The starting design was a helical minibinder of 75 residues, set against a ferrichrome ABC transporter substrate-binding protein from an unclassified Agarivorans. Every structure and binding outcome described here was computed, and none was measured.

Target sequence: MSNAPIPNLSIYSTKRLYVEAADAAYIATNKPLLMLRAVELLTPAVTSELPPYFQNVTDLGKAEQWLTQVSQGSRLFVVTKMSDQQVIGFMFVYPDDQNRAHLGYLLGENYWRQGFALELLKGFITWAEQEREFTTVIAGVSQDNTPSQKLLNKLGFSTQGGADNTAQFYHYRLKNSENRE

Starting binder sequence: METALEKAKRLFRELLERNGVDTSIVDAENFQENGRKSIKIAERIGRENPEEREEVDEILDLLIYTTLGIPIPKD

Here is the predicted structure of the unmutated complex.
């Protein structure tokens, strides 16, 4: 796989972002870059509430282990900023057995509070509706993560309810354009 | 207060017990790193026991959230 910015691996782009599916061939071709950026992006601030295998990715050996783990656990997507071609984050999608897409993402801490999360997720929803693989997008948010809850509400997600104080799951029902009247 | 991981483990263990499935996977040191196994077991129970499907979906949401590390959106 060439390092040239050829958009035919892109699943979608936005005003400032370019998103690529990281299949096995992509990962093999880009492994040194992805490992280096993982060390740079997975800081304690980004990973503090994530499972242990996201923690302490402080050298290339640990970055390789992390990359293997996330790519085996879910579909991995690489988020690149168009203006400087820097990888700024990752998106994760786990399709469950009912075709619900469990969505997560992370952005390096230097890229927070710049509207990138909203832009990324709007693009993902548009792409997912065109692909028609999934019925629903699910995002889990901790109870005290009010900014993310507001972001999801702004995007049109709704909660399924419940009295659970541990995590709240937001759902977005994707349209099926083939059944329009 | 119970964490999301503690709740995931508790509900998953109860599901396994009700369905006669060995519960040792819940106590494994590598539980979070090996979350796909637990997810697949829960999915199978839901397919085989439709009356439990709604509870299985709740357990799946928690297992995926706590073991695959699908991160909470930030910004």
């Amino acid at each position: 796989m060439s390092n040239a910015p050829i958009p035919n691996l892109s699943i979608y782009s936005t005003k400032r972002l370019y998103v690529e599916a990281a299949d096995a061939a992509y990962i093999a071709t880009n492994k040194p870059l992805l490992m280096l950026r993982a060390v740079e992006l997975l800081t304690p601030a980004v990973t503090s509430e994530l499972p242990p295998y996201f923690q302490n990715v402080t050298d290339l050996g640990k970055a390789e282990q992390w990359l293997t783990q996330v790519s085996q656990g879910s579909r991995l997507f690489v988020v690149t900023k168009m203006s400087d071609q820097q990888v700024i984050g990752f998106m994760f999608v786990y399709p469950d057995d009912q075709n619900r897409a469990h969505l997560g993402y992370l952005l390096g801490e230097n890229y927070w509070r710049q509207g990138f999360a909203l832009e990324l997720l709007k693009g993902f929803i548009t792409w997912a509706e065109q692909e028609r693989e999934f019925t629903t997008v699910i995002a889990g948010v901790s109870q005290d993560n009010t900014p993310s809850q507001k972001l999801l509400n702004k995007l049109g997600f709704s909660t399924q309810g419940g009295a659970d104080n541990t995590a709240q799951f937001y759902h977005y029902r994707l349209k099926n354009s083939e059944n329009r009247e | 207060m119970e964490t999301a991981l503690e709740k995931a483990k508790r509900l998953f263990r109860e599901l396994l017990e009700r369905n006669g499935v060995d519960t040792s996977i819940v106590d494994a040191e590598n539980f979070q790193e090996n979350g796909r196994k637990s997810i697949k077991i829960a999915e199978r129970i839901g397919r085989e026991n439709p009356e439990e499907r709604e509870e299985v979906d709740e357990i799946l949401d928690l297992l995926i959230y706590t073991t695959l590390g699908i991160p909470i959106p930030k910004d």

The binder's third and fourth helices lay across the target's strands and neighbouring loops. Its Arg47 and Arg53 formed salt bridges with target Asp97, and its Asp61 with target Arg100. Binder Tyr65 rested on target Gly140, Val141, Ala167 and Phe169, while the tail, from Ile70 to Asp75, reached toward target Tyr105 and Ser148. Each design below was compared with its parent, the best sequence up to that point.

Carrying Arg47→Lys, the binder formed a predicted interaction that matched the parent's. This third-helix position lost its salt bridge to target Asp97, although lysine kept the positive charge. The bridge may have been dispensable because binder Arg53 also paired with that aspartate. The parent was retained.

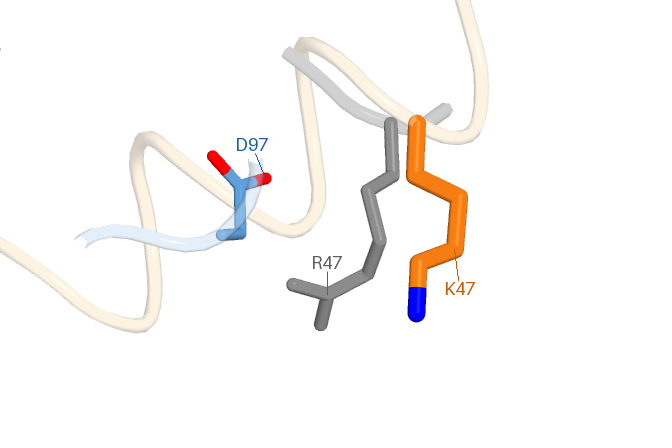
Arg47→Lys beside target Asp97, with the old side chain gray, the new one orange and target residues blue. Dashes in these pictures mark polar contacts in a single prediction; only those that persist from model to model count as bonds in the text.

The design with Met1→Leu + Glu33→Asp was predicted to match the parent, which stayed in place. At the N-terminus, leucine only grazed target Asn165. In the third helix, the backbone hydrogen bond from position 33 to target Gln69 faded to a faint contact, with no evident net cost.

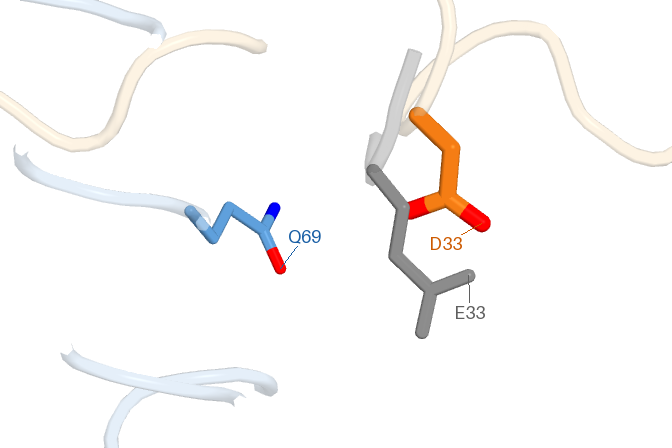
Glu33→Asp near target Gln69.

Incorporating Tyr65→Met + Lys74→Val left predicted affinity about the same, and neither was kept. In the fourth helix, methionine covered the same target patch as tyrosine but could not reproduce the hydroxyl's hydrogen bond to the backbone of target Ser142. In the tail, valine settled against target Pro147. Either both changes were mild or they offset each other.

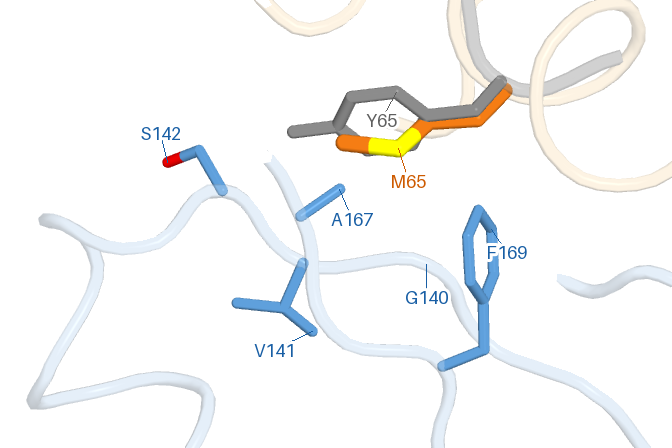
Tyr65→Met with target Gly140, Val141, Ser142, Ala167 and Phe169.

Predicted binding after Lys40→Leu was on par with the parent's. The third-helix lysine had only brushed target Tyr94, and leucine made no consistent contact, so the extra hydrophobicity apparently found no partner. The substitution was dropped.

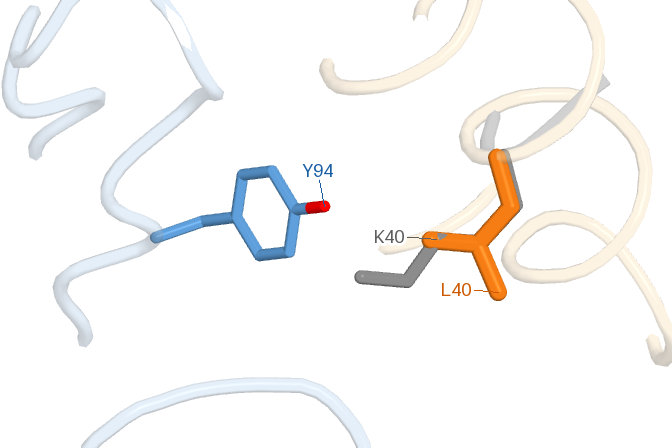
Lys40→Leu near target Tyr94.

With Pro73→Tyr + Asp75→Asn, binding was predicted to improve. Position 73 in the tail exchanged packing on target Tyr105 for packing on Glu49, keeping its backbone hydrogen bond to target Ser148. Asn75 made a backbone-to-backbone bond with target Arg113 and lay against Leu151 instead of Ala117. Binder Ile72 also gained packing on target Ala139 and a backbone bond to Gly140. The tail may have been better seated, though neither substitution could be credited alone. This design became the parent.

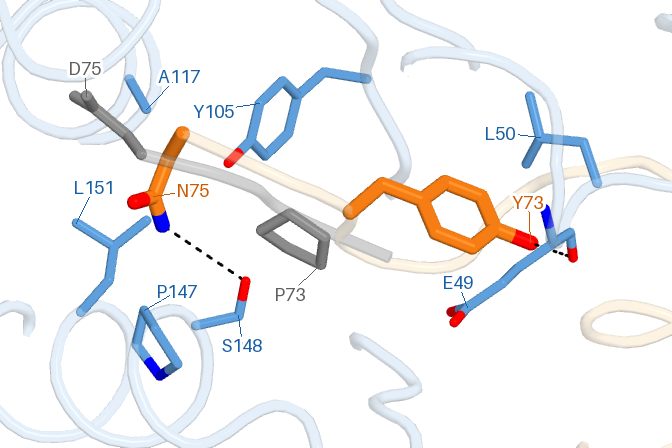
Pro73→Tyr + Asp75→Asn among target Glu49, Leu50, Tyr105, Ala117, Ser148 and Leu151.

Carrying Glu43→Val, the binder formed a far weaker predicted interaction than the parent. Despite the like charge nearby, this third-helix glutamate had hydrogen-bonded to the backbone of target Asp97, as well as to Tyr94. Valine is short, nonpolar and less suited to helices, and it can make neither bond. Losing that anchor was a plausible cause, but the variant could not be placed reliably on the target, so its contacts were unknown. It was discarded.

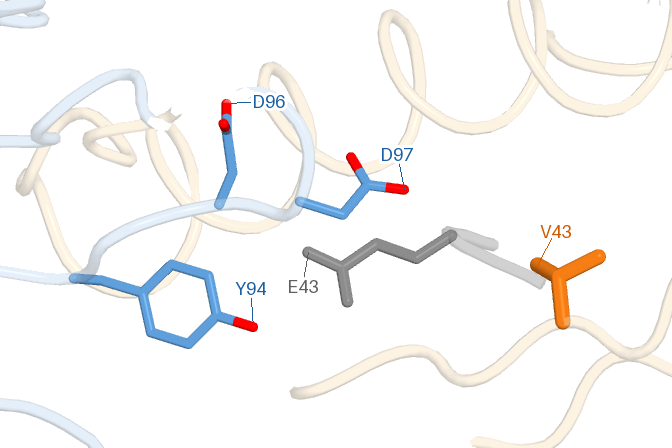
Glu43→Val, overlaid on the parent's pose, beside target Tyr94, Asp96 and Asp97.

The design with Thr67→Trp underperformed the parent in the prediction and was set aside. Near the end of the fourth helix, tryptophan kept the backbone bond to target Tyr53 and added packing on Tyr53, Gly73, Ser74 and Tyr94. However, binder Leu68 lost its hold on target Gly73 and Tyr94, and binder Ile70 left target Phe92. The large ring seems to have displaced well-fitted neighbours.

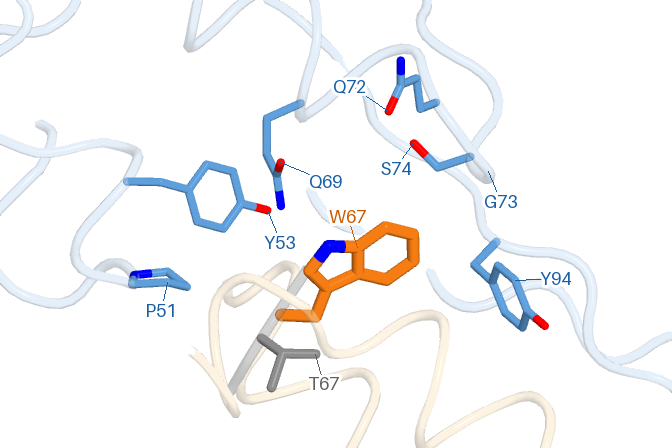
Thr67→Trp among target Tyr53, Gly73, Ser74 and Tyr94.

Incorporating Ile64→Ala raised predicted affinity. In the fourth helix, isoleucine had touched target Tyr94 and His102, whereas alanine touched only His102. Meanwhile binder Asp57 gained a salt bridge and a backbone hydrogen bond to target Arg100, and binder Arg36 regained packing on target Gly73. A small, helix-favoring side chain may have let the helix settle more comfortably. This design became the parent.

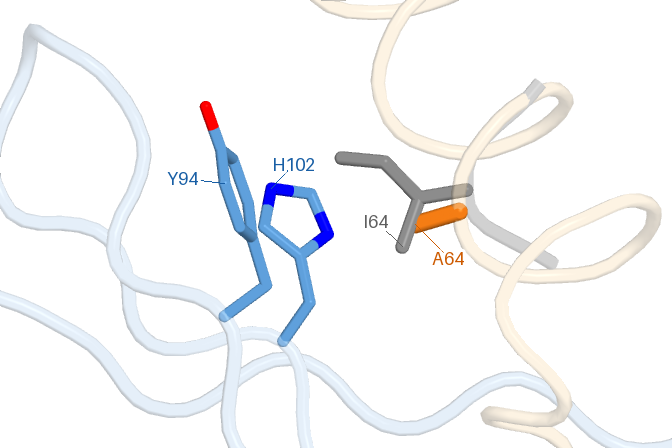
Ile64→Ala beside target Tyr94 and His102.

Predicted binding after Thr66→Ile was worse than the parent's, so threonine stayed. Both side chains merely grazed target Pro51 from the fourth helix, which did not explain the decline. The effect may have been indirect: binder Leu68 left target Gly73, and binder Ile70 moved from target His102 and Leu103 to Tyr105 and Ala139.

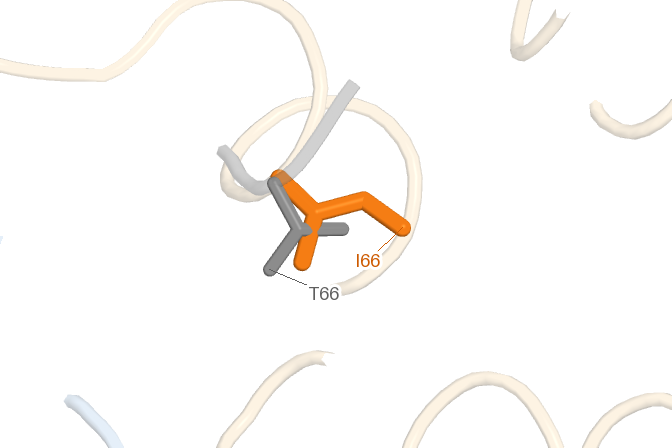
Thr66→Ile, with no target residue close enough to be drawn.

With Ile70→Met, binding would probably be about the same. This tail residue already lay on target His102, Leu103 and Gly104, and the flexible methionine also reached Phe92, Val93 and Tyr94. The wider contact brought no clear predicted gain, and isoleucine was retained.

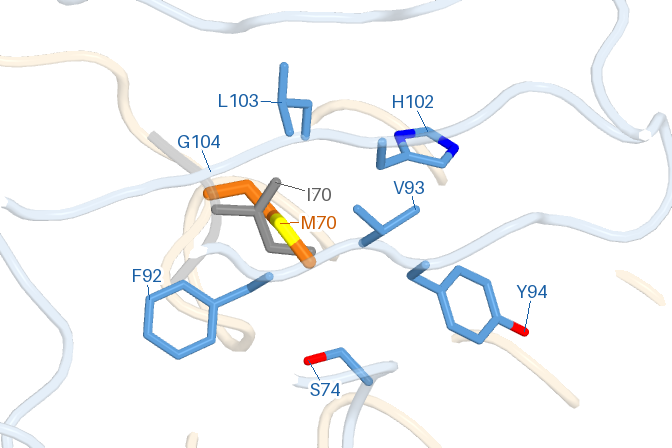
Ile70→Met against target Phe92, Val93, Tyr94, His102, Leu103 and Gly104.

Carrying Lys7→Phe + Ile70→Leu, the binder formed a predicted interaction comparable to the parent's, and the pair was not adopted. In the first helix, a salt bridge to target Asp164 gave way to packing on Asn165. Leu70 lay on target Phe92, His102 and Gly104. Together with the methionine result, this suggested that position 70 accepted several hydrophobic shapes.

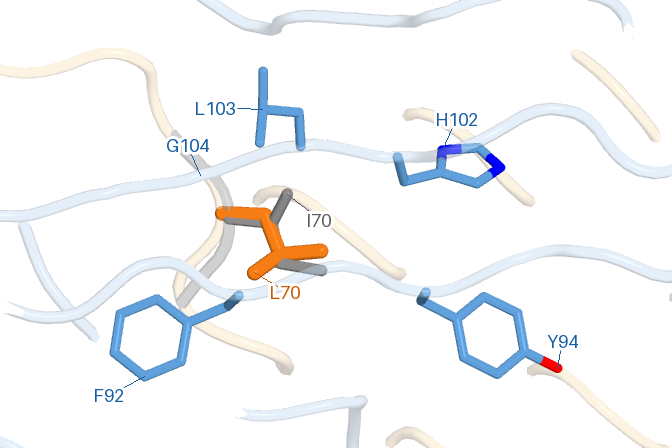
Ile70→Leu with target Phe92, Tyr94, His102, Leu103 and Gly104.

The design with Asp57→His + Gly69→Lys was predicted to fall far short of the parent and was discarded. Histidine in the fourth helix touched target Gln98 and Arg100 but lost the salt bridge to the latter. Lysine replaced a glycine just past that helix, where a long side chain might hinder the turn, and made only glancing contacts. The pose shifted, breaking the bonds from binder Glu43 to target Tyr94 and from binder Arg53 to target Asp97. Either substitution, or both, could have been responsible.

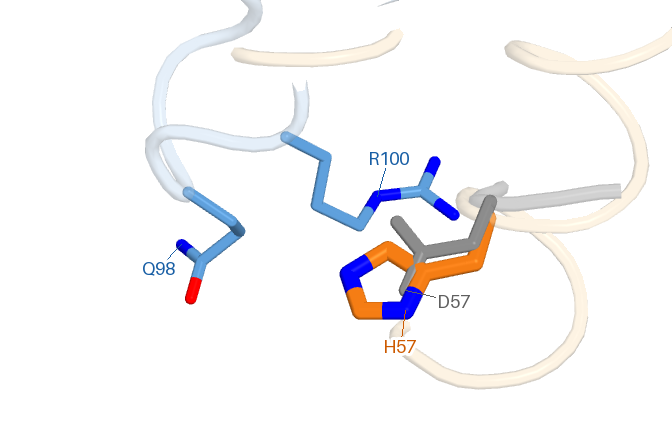
Asp57→His beside target Gln98 and Arg100.

Incorporating Leu62→Phe did not appreciably alter predicted affinity. Both residues leaned from the fourth helix onto target Phe169, so an aromatic ring apparently offered little beyond leucine's hydrophobic contact. The parent was retained.

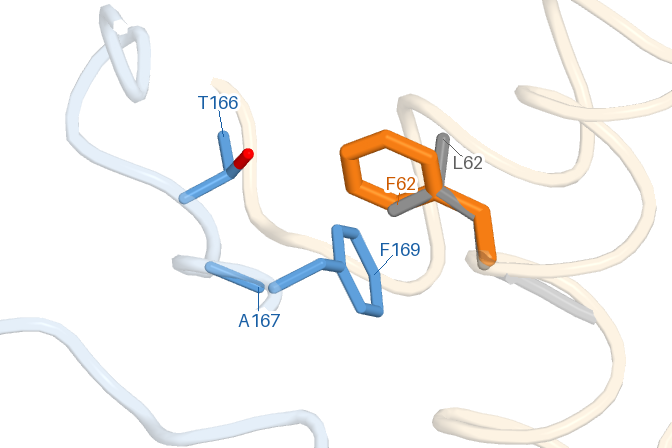
Leu62→Phe near target Thr166, Ala167 and Phe169.

Predicted binding after Pro71→Arg was better than the parent's. Arginine kept this tail position's contact with target Leu50, and added a side-chain hydrogen bond to the backbone of Glu49 and a backbone-to-backbone bond with Tyr105. Proline has no backbone NH to donate, so replacing it may have helped the tail pair with the target's strand. This design became the parent.

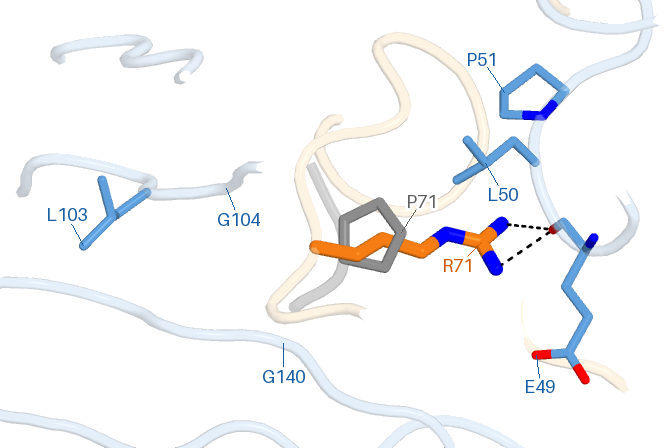
Pro71→Arg among target Glu49, Leu50, Pro51, Leu103, Gly104 and Gly140.

With Leu62→Phe made on this new parent, predicted binding was again essentially unchanged. Phenylalanine still rested on target Phe169, while contacts at the binder's N-terminus rearranged around target Asn165 and Thr166. Leucine stayed.

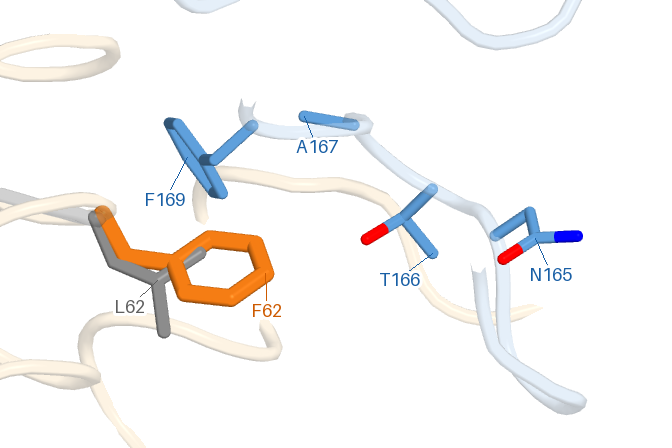
Leu62→Phe with target Asn165, Thr166, Ala167 and Phe169.

Carrying Ser38→Ala, the binder formed a predicted interaction on a level with the parent's. Neither residue made lasting contact with the target from the third helix, so removing the hydroxyl presumably mattered little. It was not carried forward.

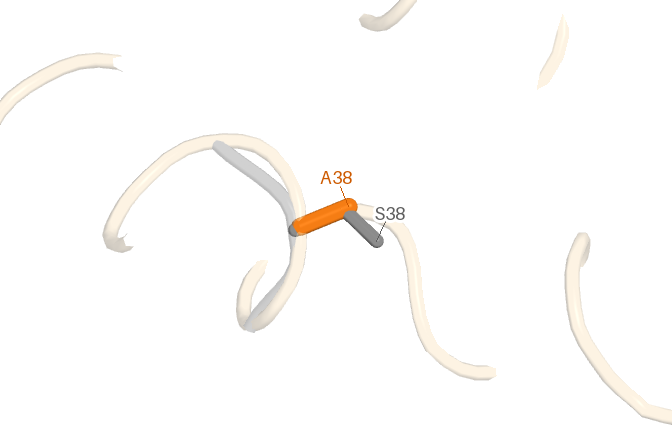
Ser38→Ala, with no target residue near enough to be drawn.

The design with Lys74→Arg was predicted to match the parent. The tail lysine had hydrogen-bonded to the backbone of target Ala45 and rested on Trp112, whereas arginine only skimmed Trp112 and Asn145. Those lysine contacts seemed to contribute little, and the parent stood.

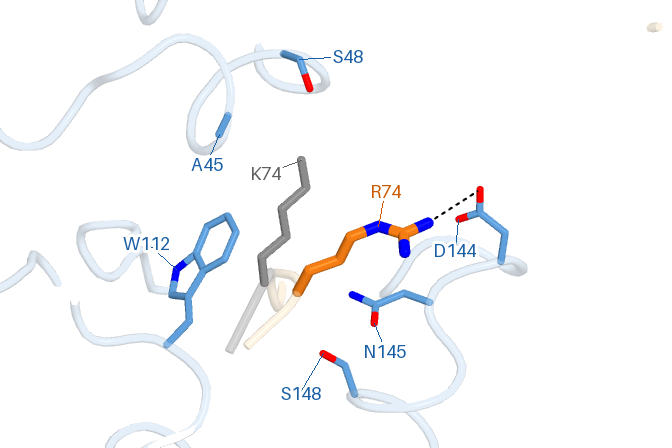
Lys74→Arg near target Ala45, Trp112 and Asn145.

The best design overall carried Ile64→Ala + Pro71→Arg + Pro73→Tyr + Asp75→Asn. It was predicted to bind far better than the starting design, with a confidently modelled interface.

Final binder sequence: METALEKAKRLFRELLERNGVDTSIVDAENFQENGRKSIKIAERIGRENPEEREEVDEILDLLAYTTLGIRIYKN

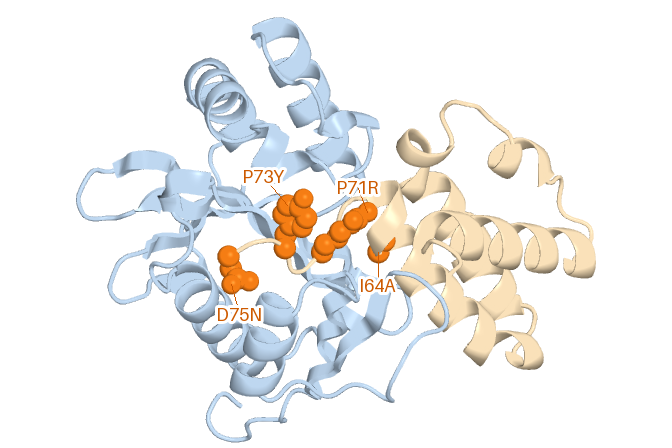
The final complex, with the target pale blue, the binder pale orange and side chains that differ from the start as orange spheres.

For this target, the predictions favored a binder with polar anchors around a closely fitted hydrophobic center. Binder Glu43 supplied hydrogen bonds to target Tyr94 and Asp97, binder Arg53 paired with target Asp97, and the binder's aspartates at 57 and 61 faced target Arg100. In the center, binder position 64 did better with a small side chain. Hydrophobic residues at 62, 65, 68, 70 and 72 covered the target's strands, with some latitude in shape at 62, 65 and 70. The tail fared best with Arg71, Tyr73 and Asn75, which bonded to the target around Glu49, Tyr105, Arg113 and Ser148, often through backbone atoms.

The predictions disfavored valine at binder position 43, isoleucine at 66, tryptophan at 67, and histidine at 57 combined with lysine at 69. Above all, they favored preserving the polar anchors and leaving room for neighbouring residues, since extra bulk or contact alone did not reliably help.